# Nanobody substitutions against a DUF2325 protein

The target is a DUF2325 domain-containing protein from Bacillota.

Target sequence: MSVVIVGGHDRMVARYKKICKSYKCKVKVFTQMRADFNKQIGSPDVLVLFTSTVSHKMVRCALDEVDSDRTDIVRCHTSSGTALTEILEECCCKCSKCGGKCDGESA

Starting nanobody, numbered sequentially like the target: EVQLVESGGGLVQPGGSLTLSCAASGFTFSISPMAWYRQAPGKKRELVAGVDDGGGTTYMDSVKGRFTISRDNAKNSVYLQMNSLRAEDTAVYYCAADVLRPHGFIKTYWGQGTLVTVSS

Predicted complex (target, then binder):
Amino acid sequence: MSVVIVGGHDRMVARYKKICKSYKCKVKVFTQMRADFNKQIGSPDVLVLFTSTVSHKMVRCALDEVDSDRTDIVRCHTSSGTALTEILEECCCKCSKCGGKCDGESA
Amino acid sequence: EVQLVESGGGLVQPGGSLTLSCAASGFTFSISPMAWYRQAPGKKRELVAGVDDGGGTTYMDSVKGRFTISRDNAKNSVYLQMNSLRAEDTAVYYCAADVLRPHGFIKTYWGQGTLVTVSS
Repeated sequence: MSVVIVGGHDRMVARYKKICKSYKCKVKVFTQMRADFNKQIGSPDVLVLFTSTVSHKMVRCALDEVDSDRTDIVRCHTSSGTALTEILEECCCKCSKCGGKCDGESA
Repeated sequence: EVQLVESGGGLVQPGGSLTLSCAASGFTFSISPMAWYRQAPGKKRELVAGVDDGGGTTYMDSVKGRFTISRDNAKNSVYLQMNSLRAEDTAVYYCAADVLRPHGFIKTYWGQGTLVTVSS
């Protein structure tokens, strides 16, 4: 499972990575716009937009780059670790693919 | 369960018109922003038009003045009126909904798509 997080606070990046690691998910976190942003997003399995902390330009760029046929798109006003955990519980885990805490009880 | 079912696609000549419909179920439609996207072969899916829960609309530049998005909250439906169609409008058109989930995040859901072909 691959996850791209757009937004959140710089202080939270290490926590976001730790949470995604506990779900056996690879993660990229973009809290600020950067020159190669569109090249680095790729086509993740889940795109998480923490909307309170992102510019409209970043959101548009991320949405234009992902393949919505393979990417689940999630928006969340809050950017807490709890918010990310709940997103991953719904969107990311199948137990056969993600180790650890999965919805559906390792089915 | 969230369901979006598109209809109204078909073959049309350049300069022609077509109306797409999307029937929605399984969520609170009246508070959900709705949109039409399209995907041509070998291209990424792109936003065509959106309508928010207050009736505010947005359009990509190449369709402004030709396409009109509308919603009918009583019928849980969103529509795309497409006029003055061009060959570059050929694509699979997808209905999308931004649905509020129980834990307070919003997830985008997609229909299966309806094909629009503009050719002479």

All structures and binding changes here are computer predictions, and none is measured.

## Phe105Leu

In the starting design, our first reference, Phe105 of the binder's CDR3 loop rests against target Val74, Cys76, Glu86, Ile87 and Glu90. Would you agree that the Phe105Leu variant is a better binder?

No, it is predicted to bind far worse. The variant cannot be placed reliably on the target, so its contacts are unknown. Leucine is hydrophobic too, but probably cannot cover this patch as the flat phenyl ring does.

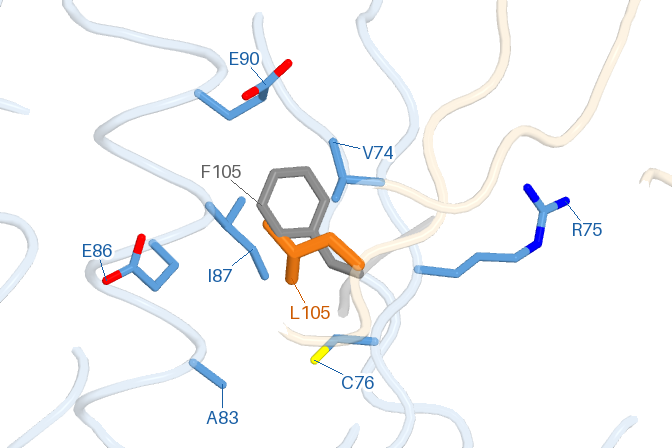
Phe105Leu, with the old side chain in gray, the new one in orange and target residues, including Val74, Cys76 and Ile87, in blue. These views use one predicted model apiece and draw its polar contacts as dashes; the discussion ignores those that don't recur across predictions.

## Arg101Leu

Consider Arg101Leu, which replaces a CDR3 arginine that lies against target Glu90 and forms a salt bridge with it. Does this raise, lower or preserve binding?

It lowers predicted binding, so the reference stays. No dependable bound structure emerges, but uncharged leucine cannot form a salt bridge, which is a plausible part of the cost.

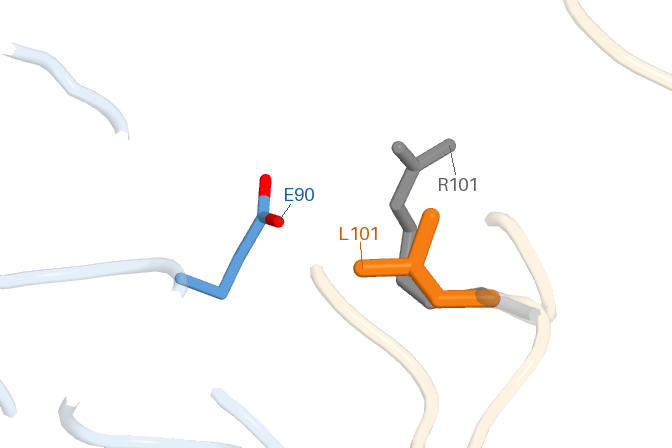
Arg101Leu beside target Glu90.

## Lys107Arg

The binder's Lys107, also in CDR3, touches target Asp72 and Cys91. Is the effect of Lys107Arg on affinity enhancing, neutral or detrimental?

The computed effect is enhancing, and this variant becomes the reference. Arg107 keeps the Cys91 contact and forms salt bridges with both Asp72, on a target strand, and Glu90, on a helix. Its broad, positively charged guanidinium group seems better able than lysine's amine to span the two carboxylates. The gain comes despite the loss of a salt bridge between binder Lys44 and target Glu65.

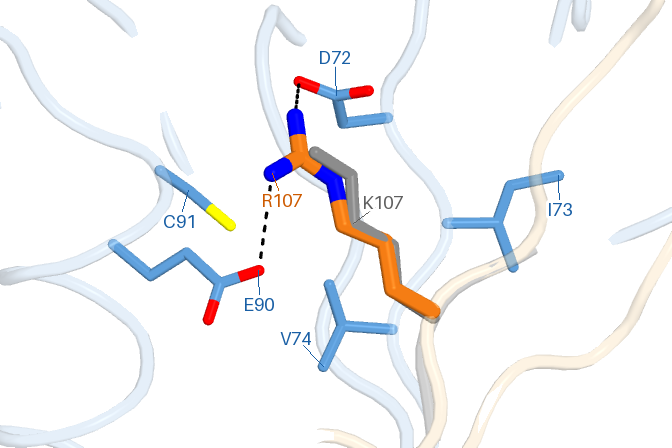
Lys107Arg with target Asp72, Glu90 and Cys91.

## His103Asn

In the new reference, His103 of CDR3 leans on Glu86 in the target helix. What does His103Asn do to the binder's affinity?

It lowers the predicted affinity sharply, and the substitution is dropped. The variant's position on the target is too uncertain for contacts to explain the loss. One possibility is that asparagine's short, polar side chain favors a less suitable loop shape.

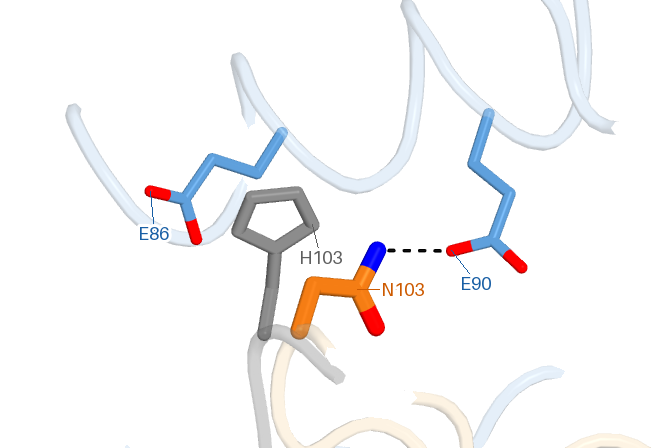
His103Asn near target Glu86 and Glu90.

## His103Gly

His103Gly removes the same CDR3 side chain, the one resting on target Glu86, altogether. Suppose someone claims that this variant binds better than the reference: should you agree or disagree?

Agree, since it is predicted to bind better. The reference now carries both Lys107Arg and His103Gly. Gly103 only grazes Glu86, so added contact does not account for the gain. Glycine allows backbone angles that are difficult for other residues, and may let the loop settle more comfortably than histidine or asparagine does.

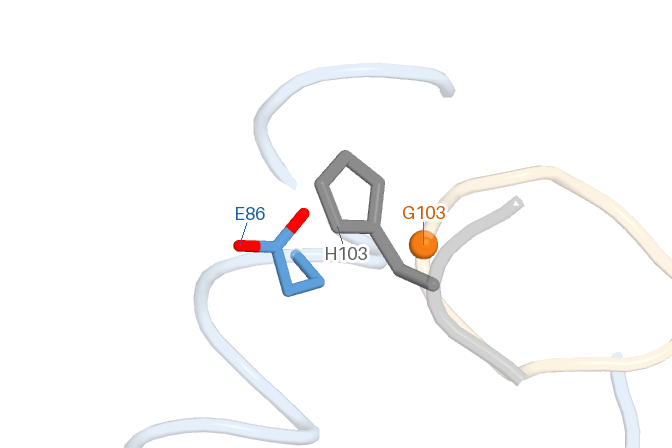
His103Gly beside target Glu86.

## Arg107Thr

Take Arg107Thr, at the CDR3 position that links target Asp72 and Glu90 and touches Cys91. Is binding raised, lowered or preserved?

Modelled binding is greatly lowered, and Arg107 stays. The variant has no trustworthy placement on the target. Threonine is short and neutral, so it presumably gives up both salt bridges.

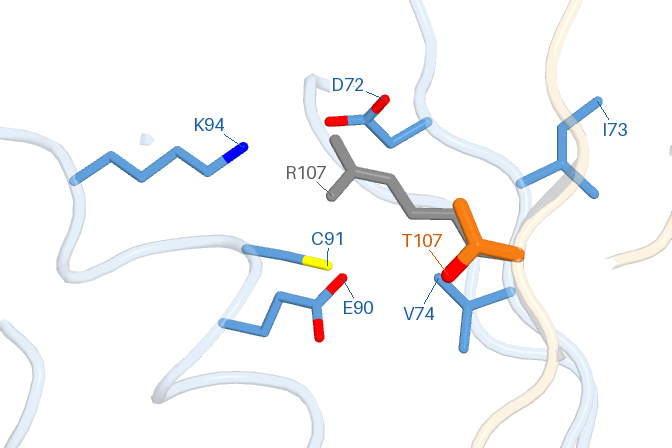
Arg107Thr, laid onto the reference's pose, with target Asp72, Glu90 and Cys91.

## Asp53Ser

Asp53 sits in the binder's CDR2 loop and makes no consistent contact with the target. How would you classify Asp53Ser: enhancing, neutral or detrimental?

It is predicted to be enhancing, and joins Lys107Arg and His103Gly in the reference. Ser53 has no lasting target contact either, although framework Arg45 gains close contact with target Asp69. Local contacts do not explain the result. Removing a negative charge might ease the approach to a site rich in acidic residues.

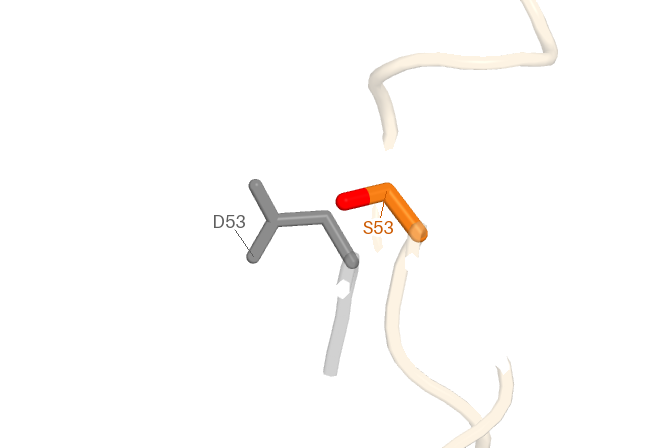
Asp53Ser, with no target residue near enough to be drawn.

## Arg101His

Arg101 of CDR3 still lies along target Glu90 and pairs with its charge. What does Arg101His do to affinity?

Predicted affinity falls, and the reference is unchanged. His101 stays against Glu90 but makes no salt bridge. Histidine is shorter than arginine and mostly uncharged at neutral pH, which suggests that touching Glu90 is worth less than also complementing its charge.

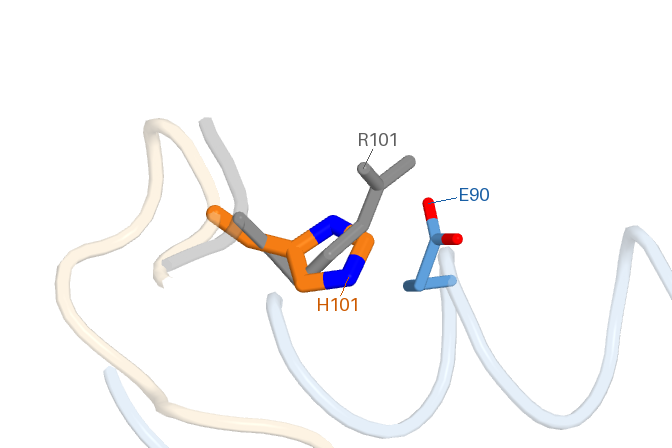
Arg101His beside target Glu90.

## Thr108Trp

Thr108 in CDR3 makes a backbone-to-backbone hydrogen bond with target Ile73 and another hydrogen bond with Arg75. Would you agree that the Thr108Trp variant outperforms the reference?

No, its computed binding is far weaker, so threonine is kept. Trp108 preserves the backbone bond and presses against target Leu63 and Ile73, but the bond to Arg75 disappears. The added hydrophobic contact apparently cannot make up for losing a small polar residue beside the target strand, and the bulky ring may also be hard to accommodate.

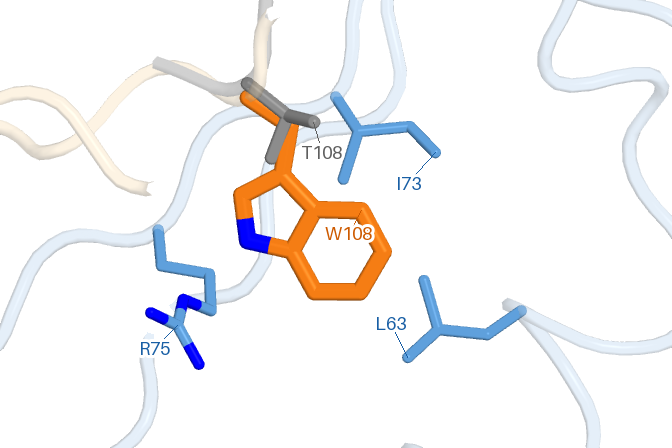
Thr108Trp with target Leu63, Ile73 and Arg75.

## Phe105Ile

Consider Phe105Ile. The CDR3 ring it replaces spans Val74 and Cys76 on the target strand and Glu86, Ile87 and Glu90 on the helix. Does binding rise, fall or hold?

It falls steeply in the prediction, and Phe105 remains. As with leucine, the bound arrangement is uncertain. Isoleucine branches close to the backbone and is probably the wrong shape for the space between strand and helix.

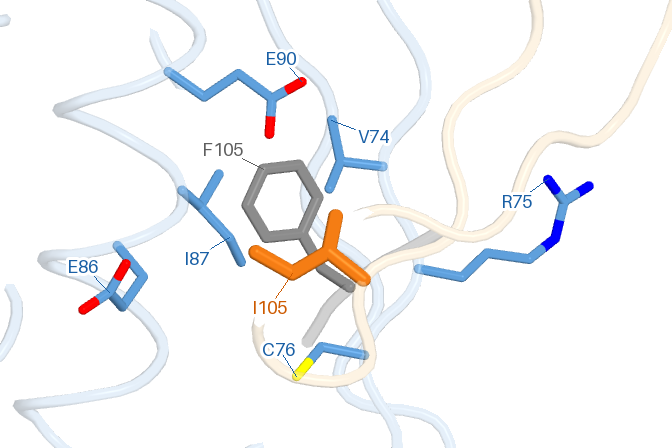
Phe105Ile among target Val74, Cys76, Glu86, Ile87 and Glu90.

## Arg101Asn

Arg101Asn puts an amide in place of the CDR3 arginine that contacts target Glu90 and forms a salt bridge with it. Is the substitution enhancing, neutral or detrimental?

It is predicted to be strongly detrimental and is not kept. Asn101 scarcely reaches Glu90, while binder Arg107 picks up a contact with target Val74. Giving up the salt bridge and most of the contact may be why asparagine fares so poorly, whereas histidine at least stays against Glu90.

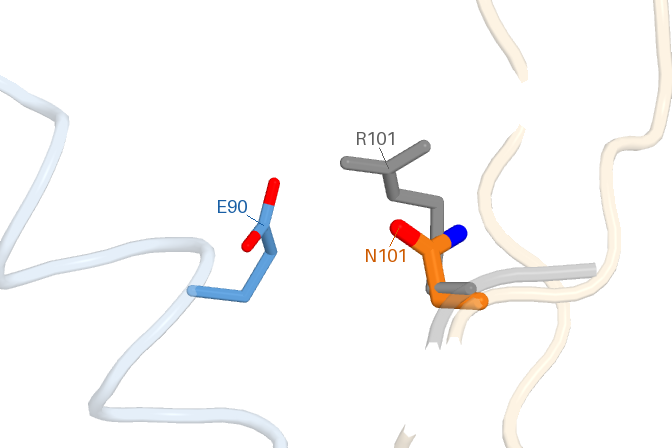
Arg101Asn near target Glu90.

## Arg107Val

Arg107 in the reference's CDR3 pairs with target Asp72 and Glu90 while resting on Cys91. What happens to affinity with Arg107Val?

Computed affinity drops a long way, so the reference stands. Val107 only brushes target Ile73, Val74 and Lys94, and binder Arg101 loses its close fit against Glu90. Valine appears to lack both the reach and the charge that this position calls for.

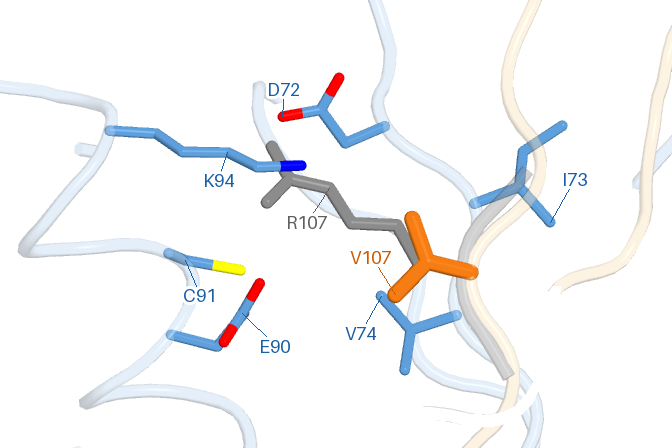
Arg107Val with target Asp72, Ile73, Val74, Glu90 and Lys94.

## Phe105Tyr

Phe105Tyr adds a hydroxyl to the CDR3 ring seated among target Val74, Cys76, Glu86, Ile87 and Glu90. The claim is that this makes a better binder: do you agree or disagree?

Disagree, as it is predicted to bind far worse, and phenylalanine stays. Tyr105 touches the same residues and even forms a hydrogen bond with Glu90, but binder Arg101 no longer lies snugly against that glutamate. The hydroxyl may disturb the arrangement around Glu90, or be costly to remove from water. An extra hydrogen bond need not be a net gain.

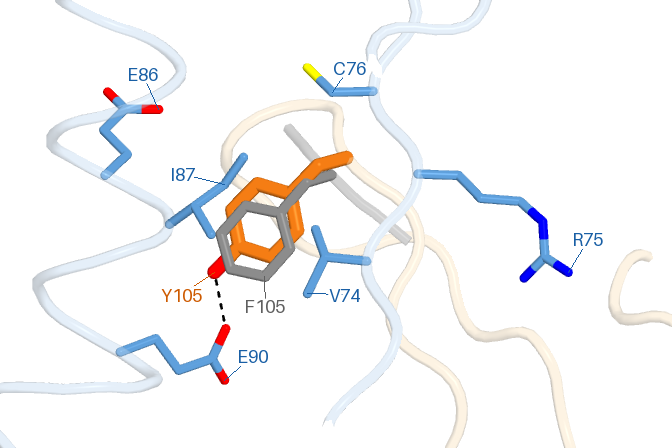
Phe105Tyr among target Val74, Cys76, Glu86, Ile87 and Glu90.

## Arg107His

Now take Arg107His, which puts an imidazole ring where the CDR3 arginine meets target Asp72, Glu90 and Cys91. Does it raise, lower or preserve binding?

It lowers predicted binding by a wide margin and is set aside. His107 sits against target Val74 and makes neither salt bridge, while framework Arg45 loses its own bridge to target Asp69. As with threonine and valine, the likely problem is a side chain with too little length and charge to join the two acids.

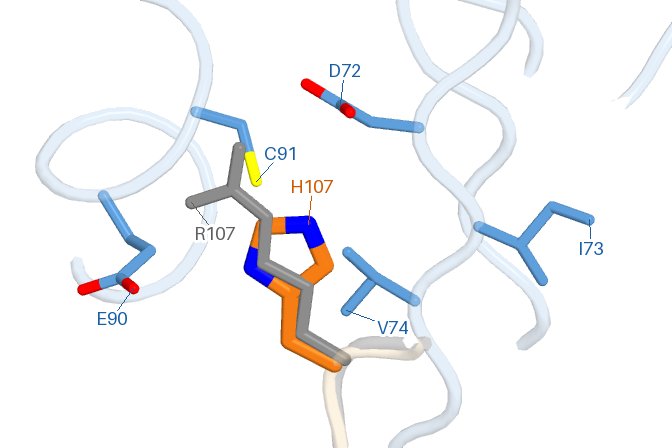
Arg107His with target Asp72, Val74, Glu90 and Cys91.

## Phe105Met

Phe105Met swaps the CDR3 ring touching target Val74, Cys76, Glu86, Ile87 and Glu90 for a flexible hydrophobic chain. Would you call its effect enhancing, neutral or detrimental?

The modelled effect is severely detrimental, and the reference holds. Met105 keeps most of those neighbors but misses Cys76. Elsewhere, binder Arg101 loses its close contact with Glu90, and framework Arg45 gains a hydrogen bond to target Ser68. The rigid phenyl ring probably fills the site more fully and helps organize the loop around it.

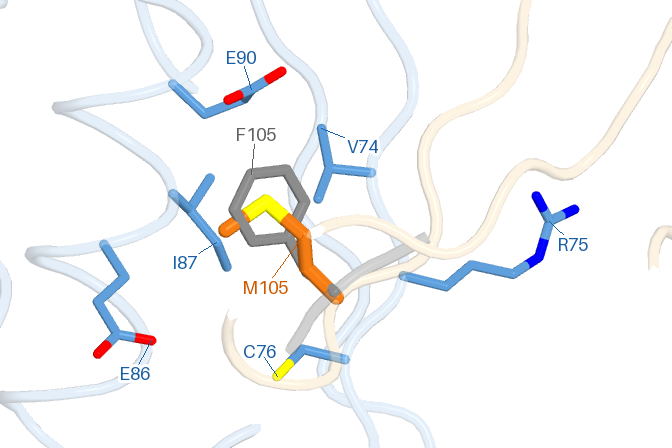
Phe105Met among target Val74, Cys76, Glu86, Ile87 and Glu90.

## Phe105Leu with Ser53, Gly103 and Arg107

Phe105Leu now comes in a binder carrying Asp53Ser, His103Gly and Lys107Arg, where Phe105 still meets target Val74, Cys76, Glu86, Ile87 and Glu90. What does the substitution do to affinity in this setting?

Predicted affinity is again far lower, and no reliable bound arrangement is found. Phe105 is kept. The preference for the ring seems to be a local matter of shape that the other substitutions do not relieve.

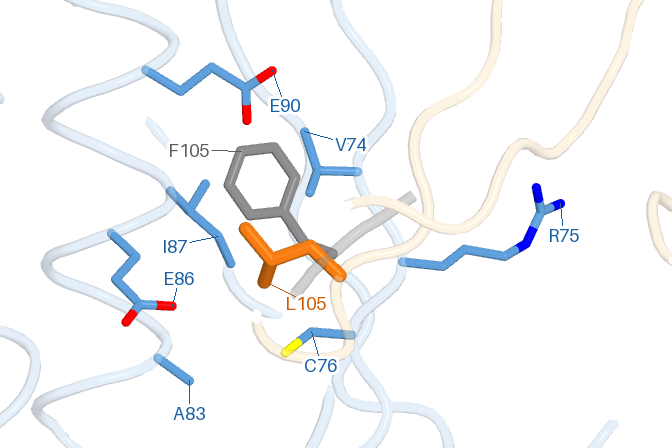
Phe105Leu with target Val74, Cys76, Ala83 and Ile87.

## Asp53Ser, His103Gly and Lys107Arg together

The best design overall carries these three substitutions. It is predicted to bind far better than the starting nanobody, and its interface is modelled with confidence.

Final sequence: EVQLVESGGGLVQPGGSLTLSCAASGFTFSISPMAWYRQAPGKKRELVAGVDSGGGTTYMDSVKGRFTISRDNAKNSVYLQMNSLRAEDTAVYYCAADVLRPGGFIRTYWGQGTLVTVSS

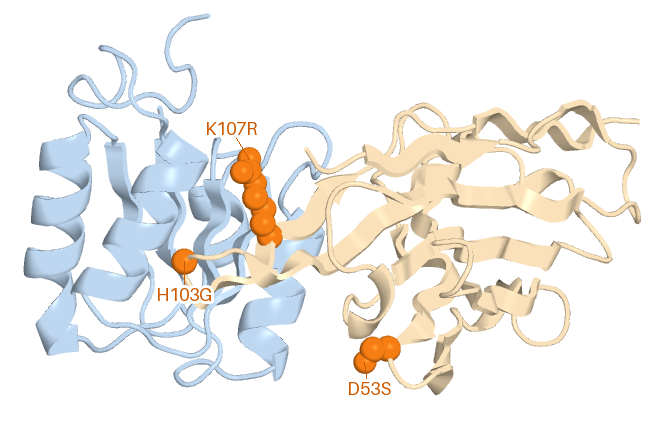
The whole final complex, with the target in pale blue, the binder in pale orange and the Asp53Ser, His103Gly and Lys107Arg sites as orange spheres.

## What this target wants from a binder

The predictions favor a CDR3 that runs along the target strand and reaches across to the neighboring helix. Binder Ile106 and Thr108 make backbone hydrogen bonds with target Arg75 and Ile73, respectively. Arg75 also forms a hydrogen bond with Thr108 and a salt bridge with binder Asp98. Small, polar threonine at 108 is much preferred to tryptophan. At 105 the preference is specifically for phenylalanine, since leucine, isoleucine, methionine and even tyrosine are all expected to weaken binding greatly.

The target's acidic residues favor long, positive side chains: arginine at binder position 101 for Glu90, and arginine at 107 for both Asp72 and Glu90. Lysine does less well at 107, and shorter, largely neutral residues are best avoided at either position. Glycine is favored at 103, where asparagine fares badly, and serine is favored over aspartate at 53, although direct contacts explain neither preference.

Around this core, binder Tyr109 forms a hydrogen bond with target Glu90, framework Lys44 and Arg45 form salt bridges with target Glu65 and Asp69, and framework Trp110 rests on target Ser68. No variant alters these residues, or Asp98 and Ile106, so their individual contributions to predicted binding remain untested.